Researcher: The target is the MPN domain of the human deubiquitinase MYSM1: VKVASEALLIMDLHAHVSMAEVIGLLGGRYSEVDKVVEVCAAEPCNSLSTGLQCEMDPVSQTQASETLAVRGFSVIGWYHSHPAFDPNPSLRDIDTQAKYQSYFSRGGAKFIGMIVSPYNRNNPLPYSQITCL

The starting design is a 69-residue minibinder: SAKERHFNEFTRLMLRFIRFLMDKFKDADDKELHDALDNLESAVAKHQLTKKDYDDLINAIRKHVRRNQ

Predicted structure:
């Protein structure tokens, strides 16, 4: 997976400006030349929280997908933040990844999941640690 | 208190990230980007962050990156 600077910057900014979990979509393409998924853009979404898990607001999800499509990008993944925790996926994250994989890829192509950890106190760098699922 | 320590840590780490971006783009000839970064840093330091501050920076970064592709 190759990740463009725009996607990294937007994900990390979105994650940093909130003490709560944030969520969004990743847009991009598959590079036949390099045989790699390219993450080209991140589109912030609104989250819906039931107190048990963070899910995307359907209206903002649709808007983000349309914004990506206008740029010629497919929805190839999603991201969310772990605002006071390390980037390790939870069981809920794994379940959500499976749901999004099914919904967006229709069982075919890999759907990328990214976890952004802006406030990991063990991180010496000024930008987030990111885990790919 | 633990809540106060978490809030202070949130502010510190957010400012660290914003200042990293300011340094990253320090030589960019892009006034809109510099203004958006300055506004966000000030808003965070004063505990007055708004959605507009965040949206302005998002848009400025997008314009800057796309202009230089």

Where does it sit?

Modeller: Its first and third helices lie against a target helix spanning roughly Ser5 to Val17. The site extends to target Met19, the strand at Ala42 to Pro44, Arg71, and the loop from Pro118 to Tyr127. Every structure and every gain, loss or tie here is computed, not measured.

Researcher: Binder Phe7 grazes target Met19, while Phe10 rests on Val17, Ser18, Met19 and Tyr119. Tell me plainly whether p.Phe7Leu/p.Phe10Asp helps or harms binding.

Modeller: Neither, really, in the prediction, so the start remains our reference, the best design so far. Leu7 has no stable contact and Asp10 keeps only target Met19, suggesting that neither ring is essential.

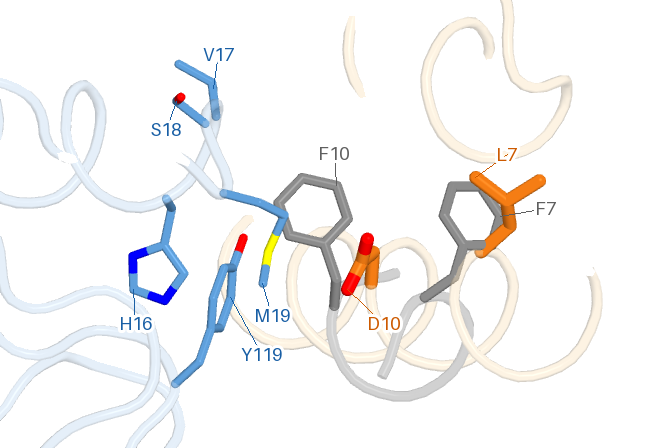
The p.Phe7Leu/p.Phe10Asp substitutions near target Val17, Met19 and Tyr119, with old side chains gray, new ones orange and target residues blue. Each close-up shows one of several predicted models, with close polar atoms joined by dashes; the text counts only contacts that most of the models share.

Researcher: Binder Phe17 touches target Asp12, Leu13, His16 and Tyr127, and binder Tyr54 touches Leu13, His14 and Val17. What happens with p.Phe17Lys/p.Tyr54Val?

Modeller: Predicted binding decreases sharply. The binder cannot be placed reliably, so its new contacts are unknown. Removing two rings from the target helix, one in exchange for a charge, probably disrupts the hydrophobic packing, but their effects cannot be separated.

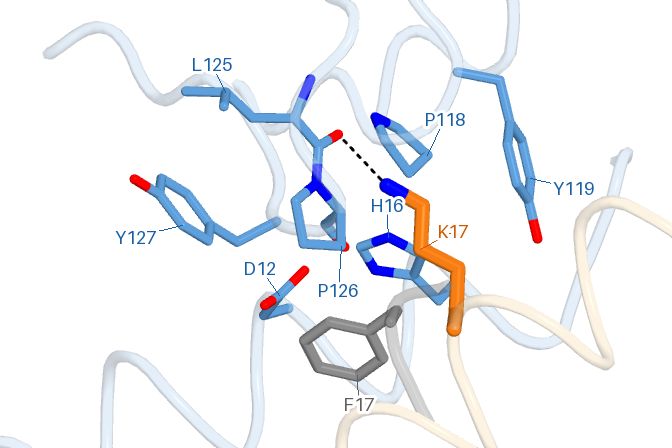
The p.Phe17Lys substitution near target Asp12, His16 and Tyr127.

Researcher: At that same Phe17 site, is p.Phe17Tyr deleterious?

Modeller: Probably, according to the prediction. Tyr17 keeps the same neighbours and hydrogen-bonds to the backbone of target Leu13, while binder Phe25 loses target Leu9. The new bond may not repay the cost of burying a hydroxyl.

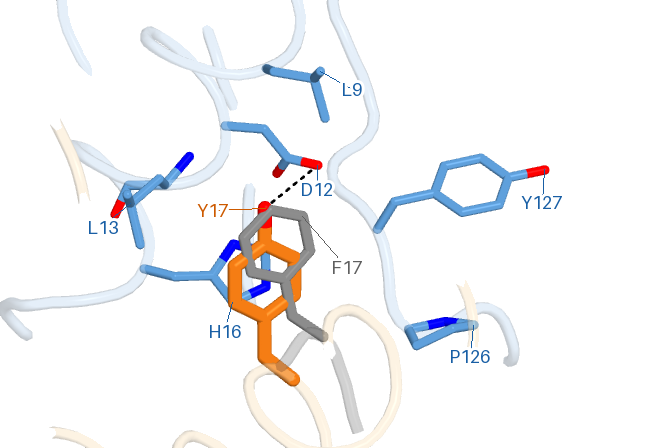
The p.Phe17Tyr substitution among target Asp12, Leu13, His16 and Tyr127.

Researcher: Binder Met14 lies against target His16 and Val17. Does p.Met14Phe reduce affinity?

Modeller: No, predicted affinity increases greatly, and this becomes the reference. Phe14 keeps both contacts and reaches target Tyr119. A broad, rigid ring plausibly fills the space between the target's helix and loop better than flexible methionine.

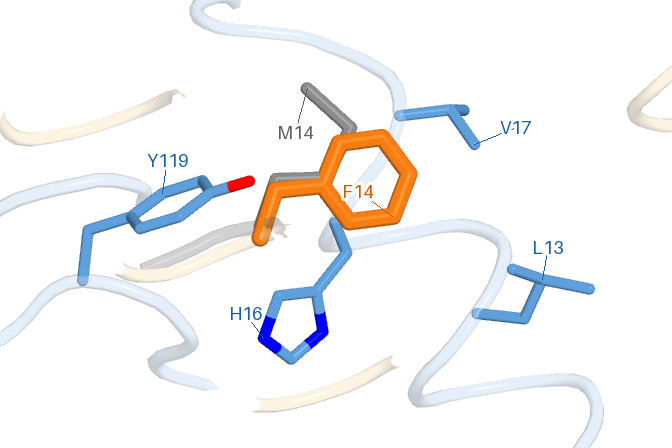
The p.Met14Phe substitution beside target His16, Val17 and Tyr119.

Researcher: Binder Arg66 forms a salt bridge with target Glu6 and touches the like-charged Arg71. Is p.Arg66Lys predicted to bind more strongly?

Modeller: No, it appears comparable, so Arg66 stays. Lys66 makes no lasting contact. Losing an attraction and a repulsion together may roughly cancel.

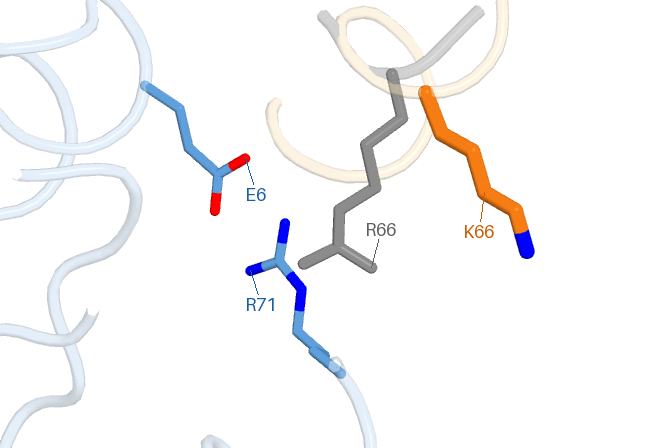
The p.Arg66Lys substitution near target Glu6 and Arg71.

Researcher: Binder Leu57 touches target Leu13, and Arg66 still meets Glu6 and Arg71. Does p.Leu57Trp/p.Arg66Trp help or harm?

Modeller: It harms predicted binding severely. Trp57 contacts target Leu9 and Leu13, while Trp66 finds no steady partner. Binder Tyr54 loses target Leu13 and His14, and binder Ile58 loses Ile10. Bulk at 57 may pry its neighbours off the target, though this step does not isolate it.

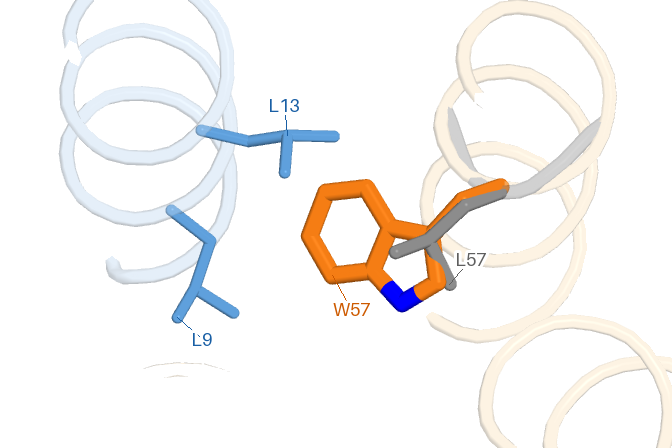
The p.Leu57Trp substitution beside target Leu9 and Leu13.

Researcher: Binder Phe20 rests on target Pro126 and Tyr127, and Tyr54 on target Leu13, His14 and Val17. What happens with p.Phe20Tyr/p.Tyr54Phe?

Modeller: Predicted binding increases slightly, and both join the reference. Tyr20 keeps its loop contacts, and Phe54 adds target Pro44 to the old set. A hydroxyl may suit the loop better than the helix face, but either substitution could be responsible.

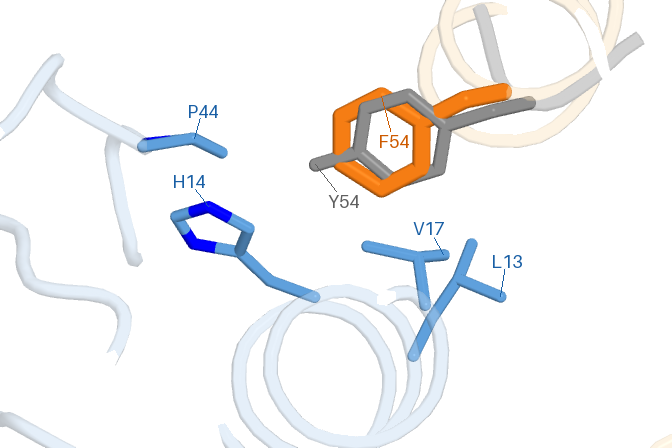
The p.Tyr54Phe substitution among target Leu13, His14, Val17 and Pro44.

Researcher: Binder His6 only brushes target Arg121. Is p.His6Glu deleterious?

Modeller: No, it is predicted to be neutral, and His6 stays. The glutamate forms no stable contact despite its complementary charge, perhaps because water competes well at this edge.

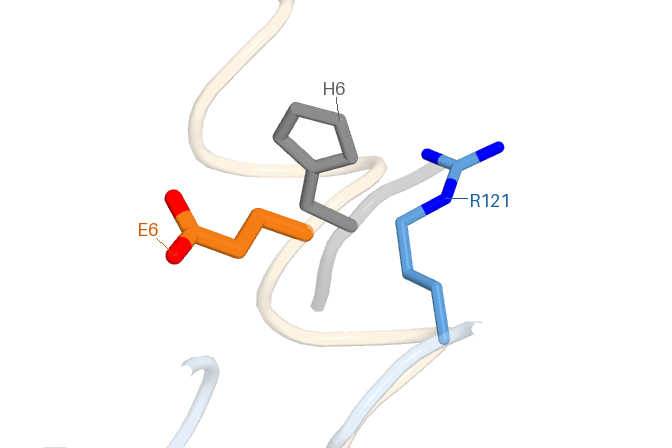
The p.His6Glu substitution near target Arg121.

Researcher: The binder's own Leu13 leans on target Tyr119. Does p.Leu13Arg reduce affinity?

Modeller: No, computed affinity rises slightly, making this the reference. Arg13 still touches Tyr119 and adds a hydrogen bond to the backbone of target Asn120. Its long stem probably stands in for leucine while its polar tip reaches the loop.

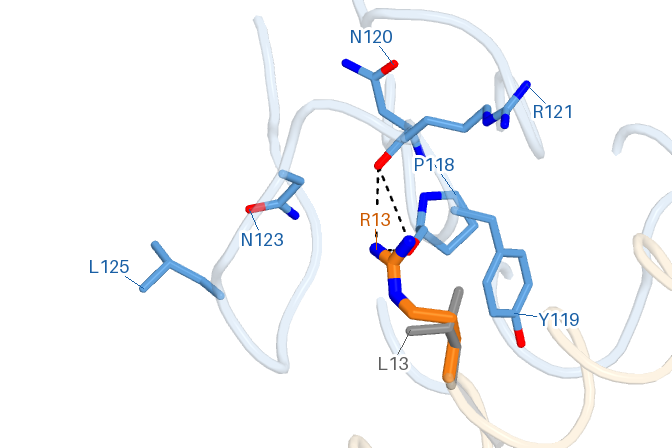
The p.Leu13Arg substitution beside target Tyr119 and Asn120.

Researcher: Binder Phe7 now has no consistent contact. Is p.Phe7Leu alone predicted to bind more strongly?

Modeller: No, it appears comparable and is not kept. Leu7 is equally disengaged, as expected for a position outside the main interface.

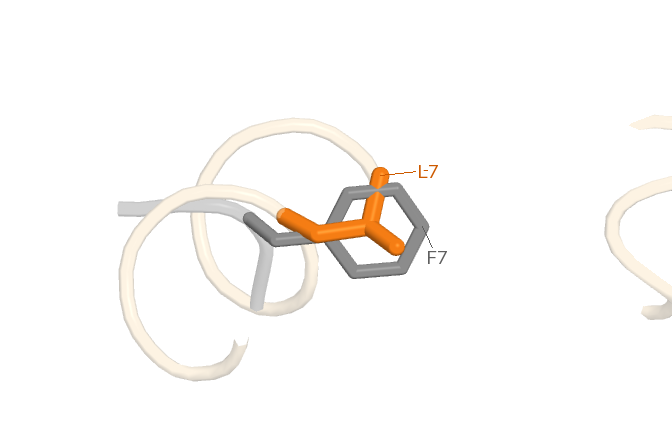
The p.Phe7Leu substitution, with no target residue near enough to draw.

Researcher: Binder Phe10 currently touches target Met19 and Tyr119. Tell me plainly whether p.Phe10Met helps or harms.

Modeller: Neither, in the prediction, so Phe10 stays. Met10 keeps both partners, suggesting that a flexible hydrophobic chain serves as well as a ring here.

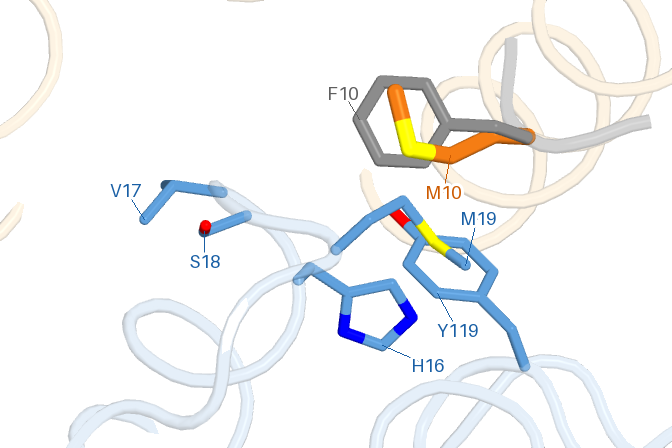
The p.Phe10Met substitution near target Val17, Met19 and Tyr119.

Researcher: Binder Arg16 touches target Pro126 and hydrogen-bonds to the Leu125 backbone. Binder Arg62, near target Arg71, touches Ile10, salt-bridges Glu6 and Glu43, and bonds to the Ala42 backbone. What happens with p.Arg16Ile/p.Arg62Lys?

Modeller: Predicted binding stays put, as does the reference. Ile16 keeps target Pro126, and Lys62 keeps Ile10 and Glu43. Both backbone bonds disappear, along with the one from binder Arg13. The remaining contacts may suffice, but they do not really explain why the losses cost so little.

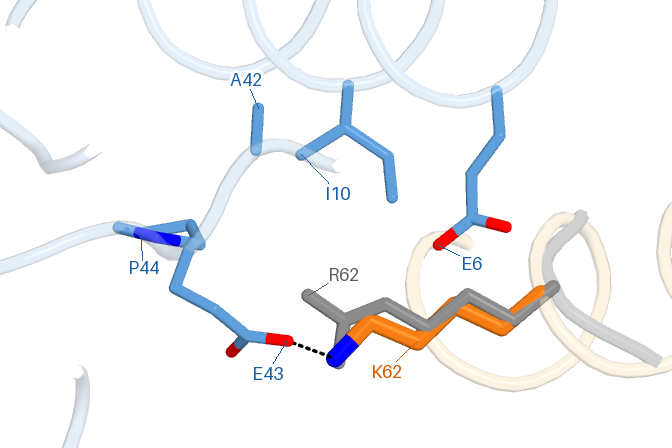
The p.Arg62Lys substitution near target Glu6, Ile10, Ala42 and Glu43.

Researcher: Binder Arg13 meets target Tyr119 and Asn120, and Phe14 meets His16, Val17 and Tyr119. Is p.Arg13Lys/p.Phe14Met deleterious?

Modeller: Yes, it is predicted to be deleterious. Lys13 still touches target Tyr119 and bonds to the loop backbone, whereas Met14 loses Tyr119. Given the earlier single substitution at 14, the missing ring is the likelier cause.

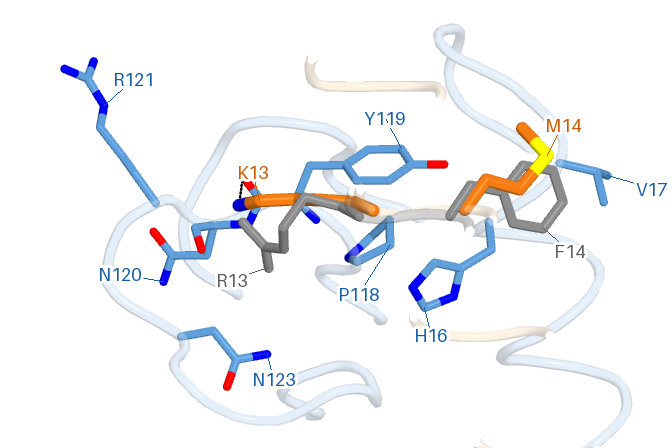
The p.Arg13Lys/p.Phe14Met substitutions near target His16, Val17, Tyr119 and Asn120.

Researcher: Binder Arg66 pairs with target Glu6 beside Arg71. Does reversing its charge with p.Arg66Glu reduce affinity?

Modeller: No, modelled affinity seems steady, and the reference stands. Glu66 pairs with target Arg71 instead. With both charges on offer, one salt bridge apparently replaces another.

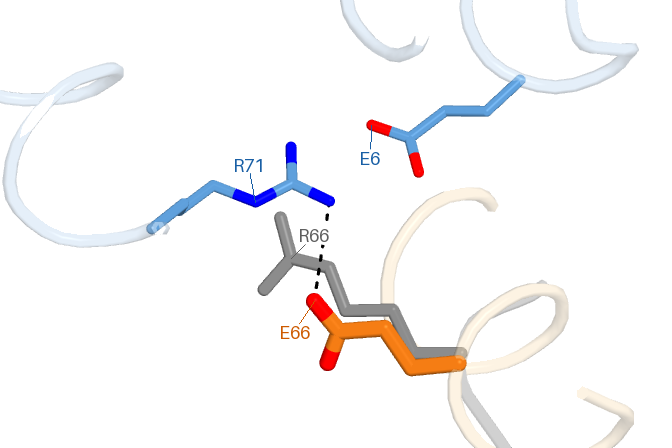
The p.Arg66Glu substitution near target Glu6 and Arg71.

Researcher: Binder Phe10 contacts target Met19 and Tyr119, and Tyr20 contacts Pro126 and Tyr127. Is p.Phe10Met/p.Tyr20Met predicted to bind more strongly?

Modeller: No, it is predicted to bind far more weakly. Met10 keeps only target Tyr119, Met20 loses its hold, and the binder shifts, pulling its Arg13 off the loop. Since p.Phe10Met alone is neutral, the ring at 20 probably anchors this side. Aromatic faces often stack well against proline.

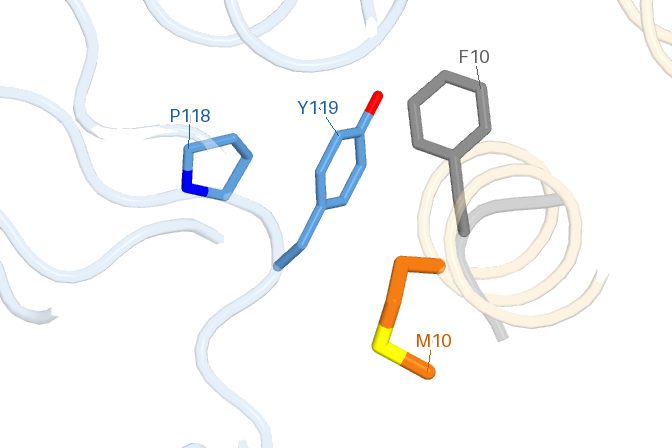
The p.Phe10Met substitution near target Pro118 and Tyr119, with the old binder overlaid on the new pose.

Researcher: With Phe10 still against target Met19 and Tyr119, does p.Phe10Asn help or harm?

Modeller: Neither, really, by the prediction, and it is not carried forward. Asn10 touches both residues. Together with the aspartate and methionine variants, this suggests that neither size nor polarity matters much here.

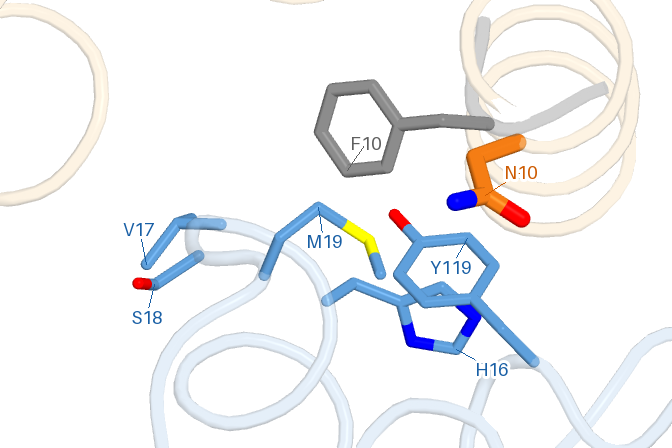
The p.Phe10Asn substitution near target Val17, Met19 and Tyr119.

Researcher: Binder Met22 has no regular target partner, while Phe54 covers target Leu13, His14 and Val17. What happens with p.Met22Gln/p.Phe54Tyr?

Modeller: Predicted binding stays put, leaving the reference unchanged. Gln22 remains unengaged and Tyr54 covers the same residues, so either ring seems acceptable. That hints that Tyr20 supplies the earlier slight gain, although no step tests it alone.

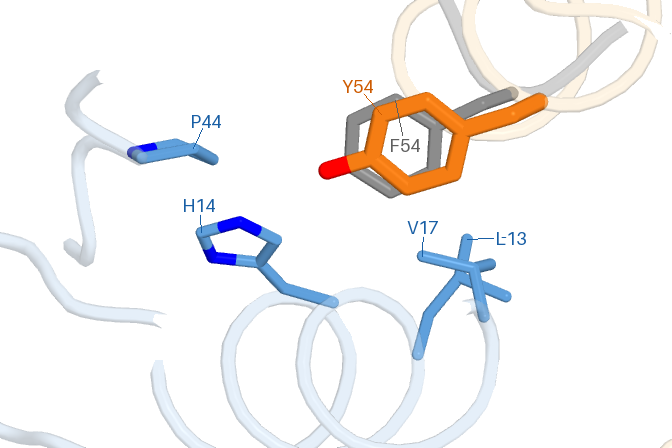
The p.Phe54Tyr substitution among target Leu13, His14, Val17 and Pro44.

Researcher: Which design ranks best overall?

Modeller: The one carrying p.Leu13Arg/p.Met14Phe/p.Phe20Tyr/p.Tyr54Phe, which has a confidently modelled interface and is predicted to bind far better than the start: SAKERHFNEFTRRFLRFIRYLMDKFKDADDKELHDALDNLESAVAKHQLTKKDFDDLINAIRKHVRRNQ

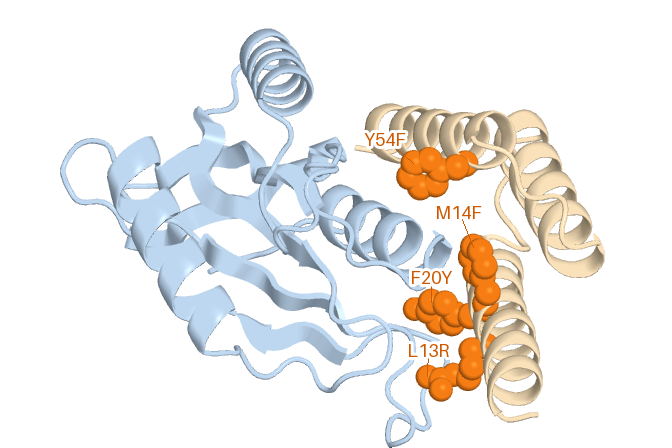
The whole final complex, with the target pale blue, the binder pale orange and side chains that differ from the start as orange spheres.

Researcher: So what does this target want from a binder?

Modeller: The predictions favor a row of aromatic side chains on the binder's first helix. Phe14, the clearest single gain, lies against target His16 and Val17. Phe17 sits between the target helix and Tyr127, probably best without a hydroxyl, and a ring at 20 covers target Pro126 and Tyr127. Arginine at binder position 13 adds a little, apparently by reaching the loop backbone.

On the third helix, they favor phenylalanine or tyrosine at 54, with binder Leu57, Ile58 and Ile61 retained against the target's hydrophobic Leu9, Ile10 and Leu13. Binder positions 6, 7, 10, 22 and 66 tolerate the substitutions tried, as do 16 and 62 together, so individual salt bridges seem to matter less than packing.

They disfavor methionine in place of the ring at 14 and probably at 20, lysine at 17 combined with valine at 54, and tryptophans at both 57 and 66, where crowding at 57 is the likelier problem.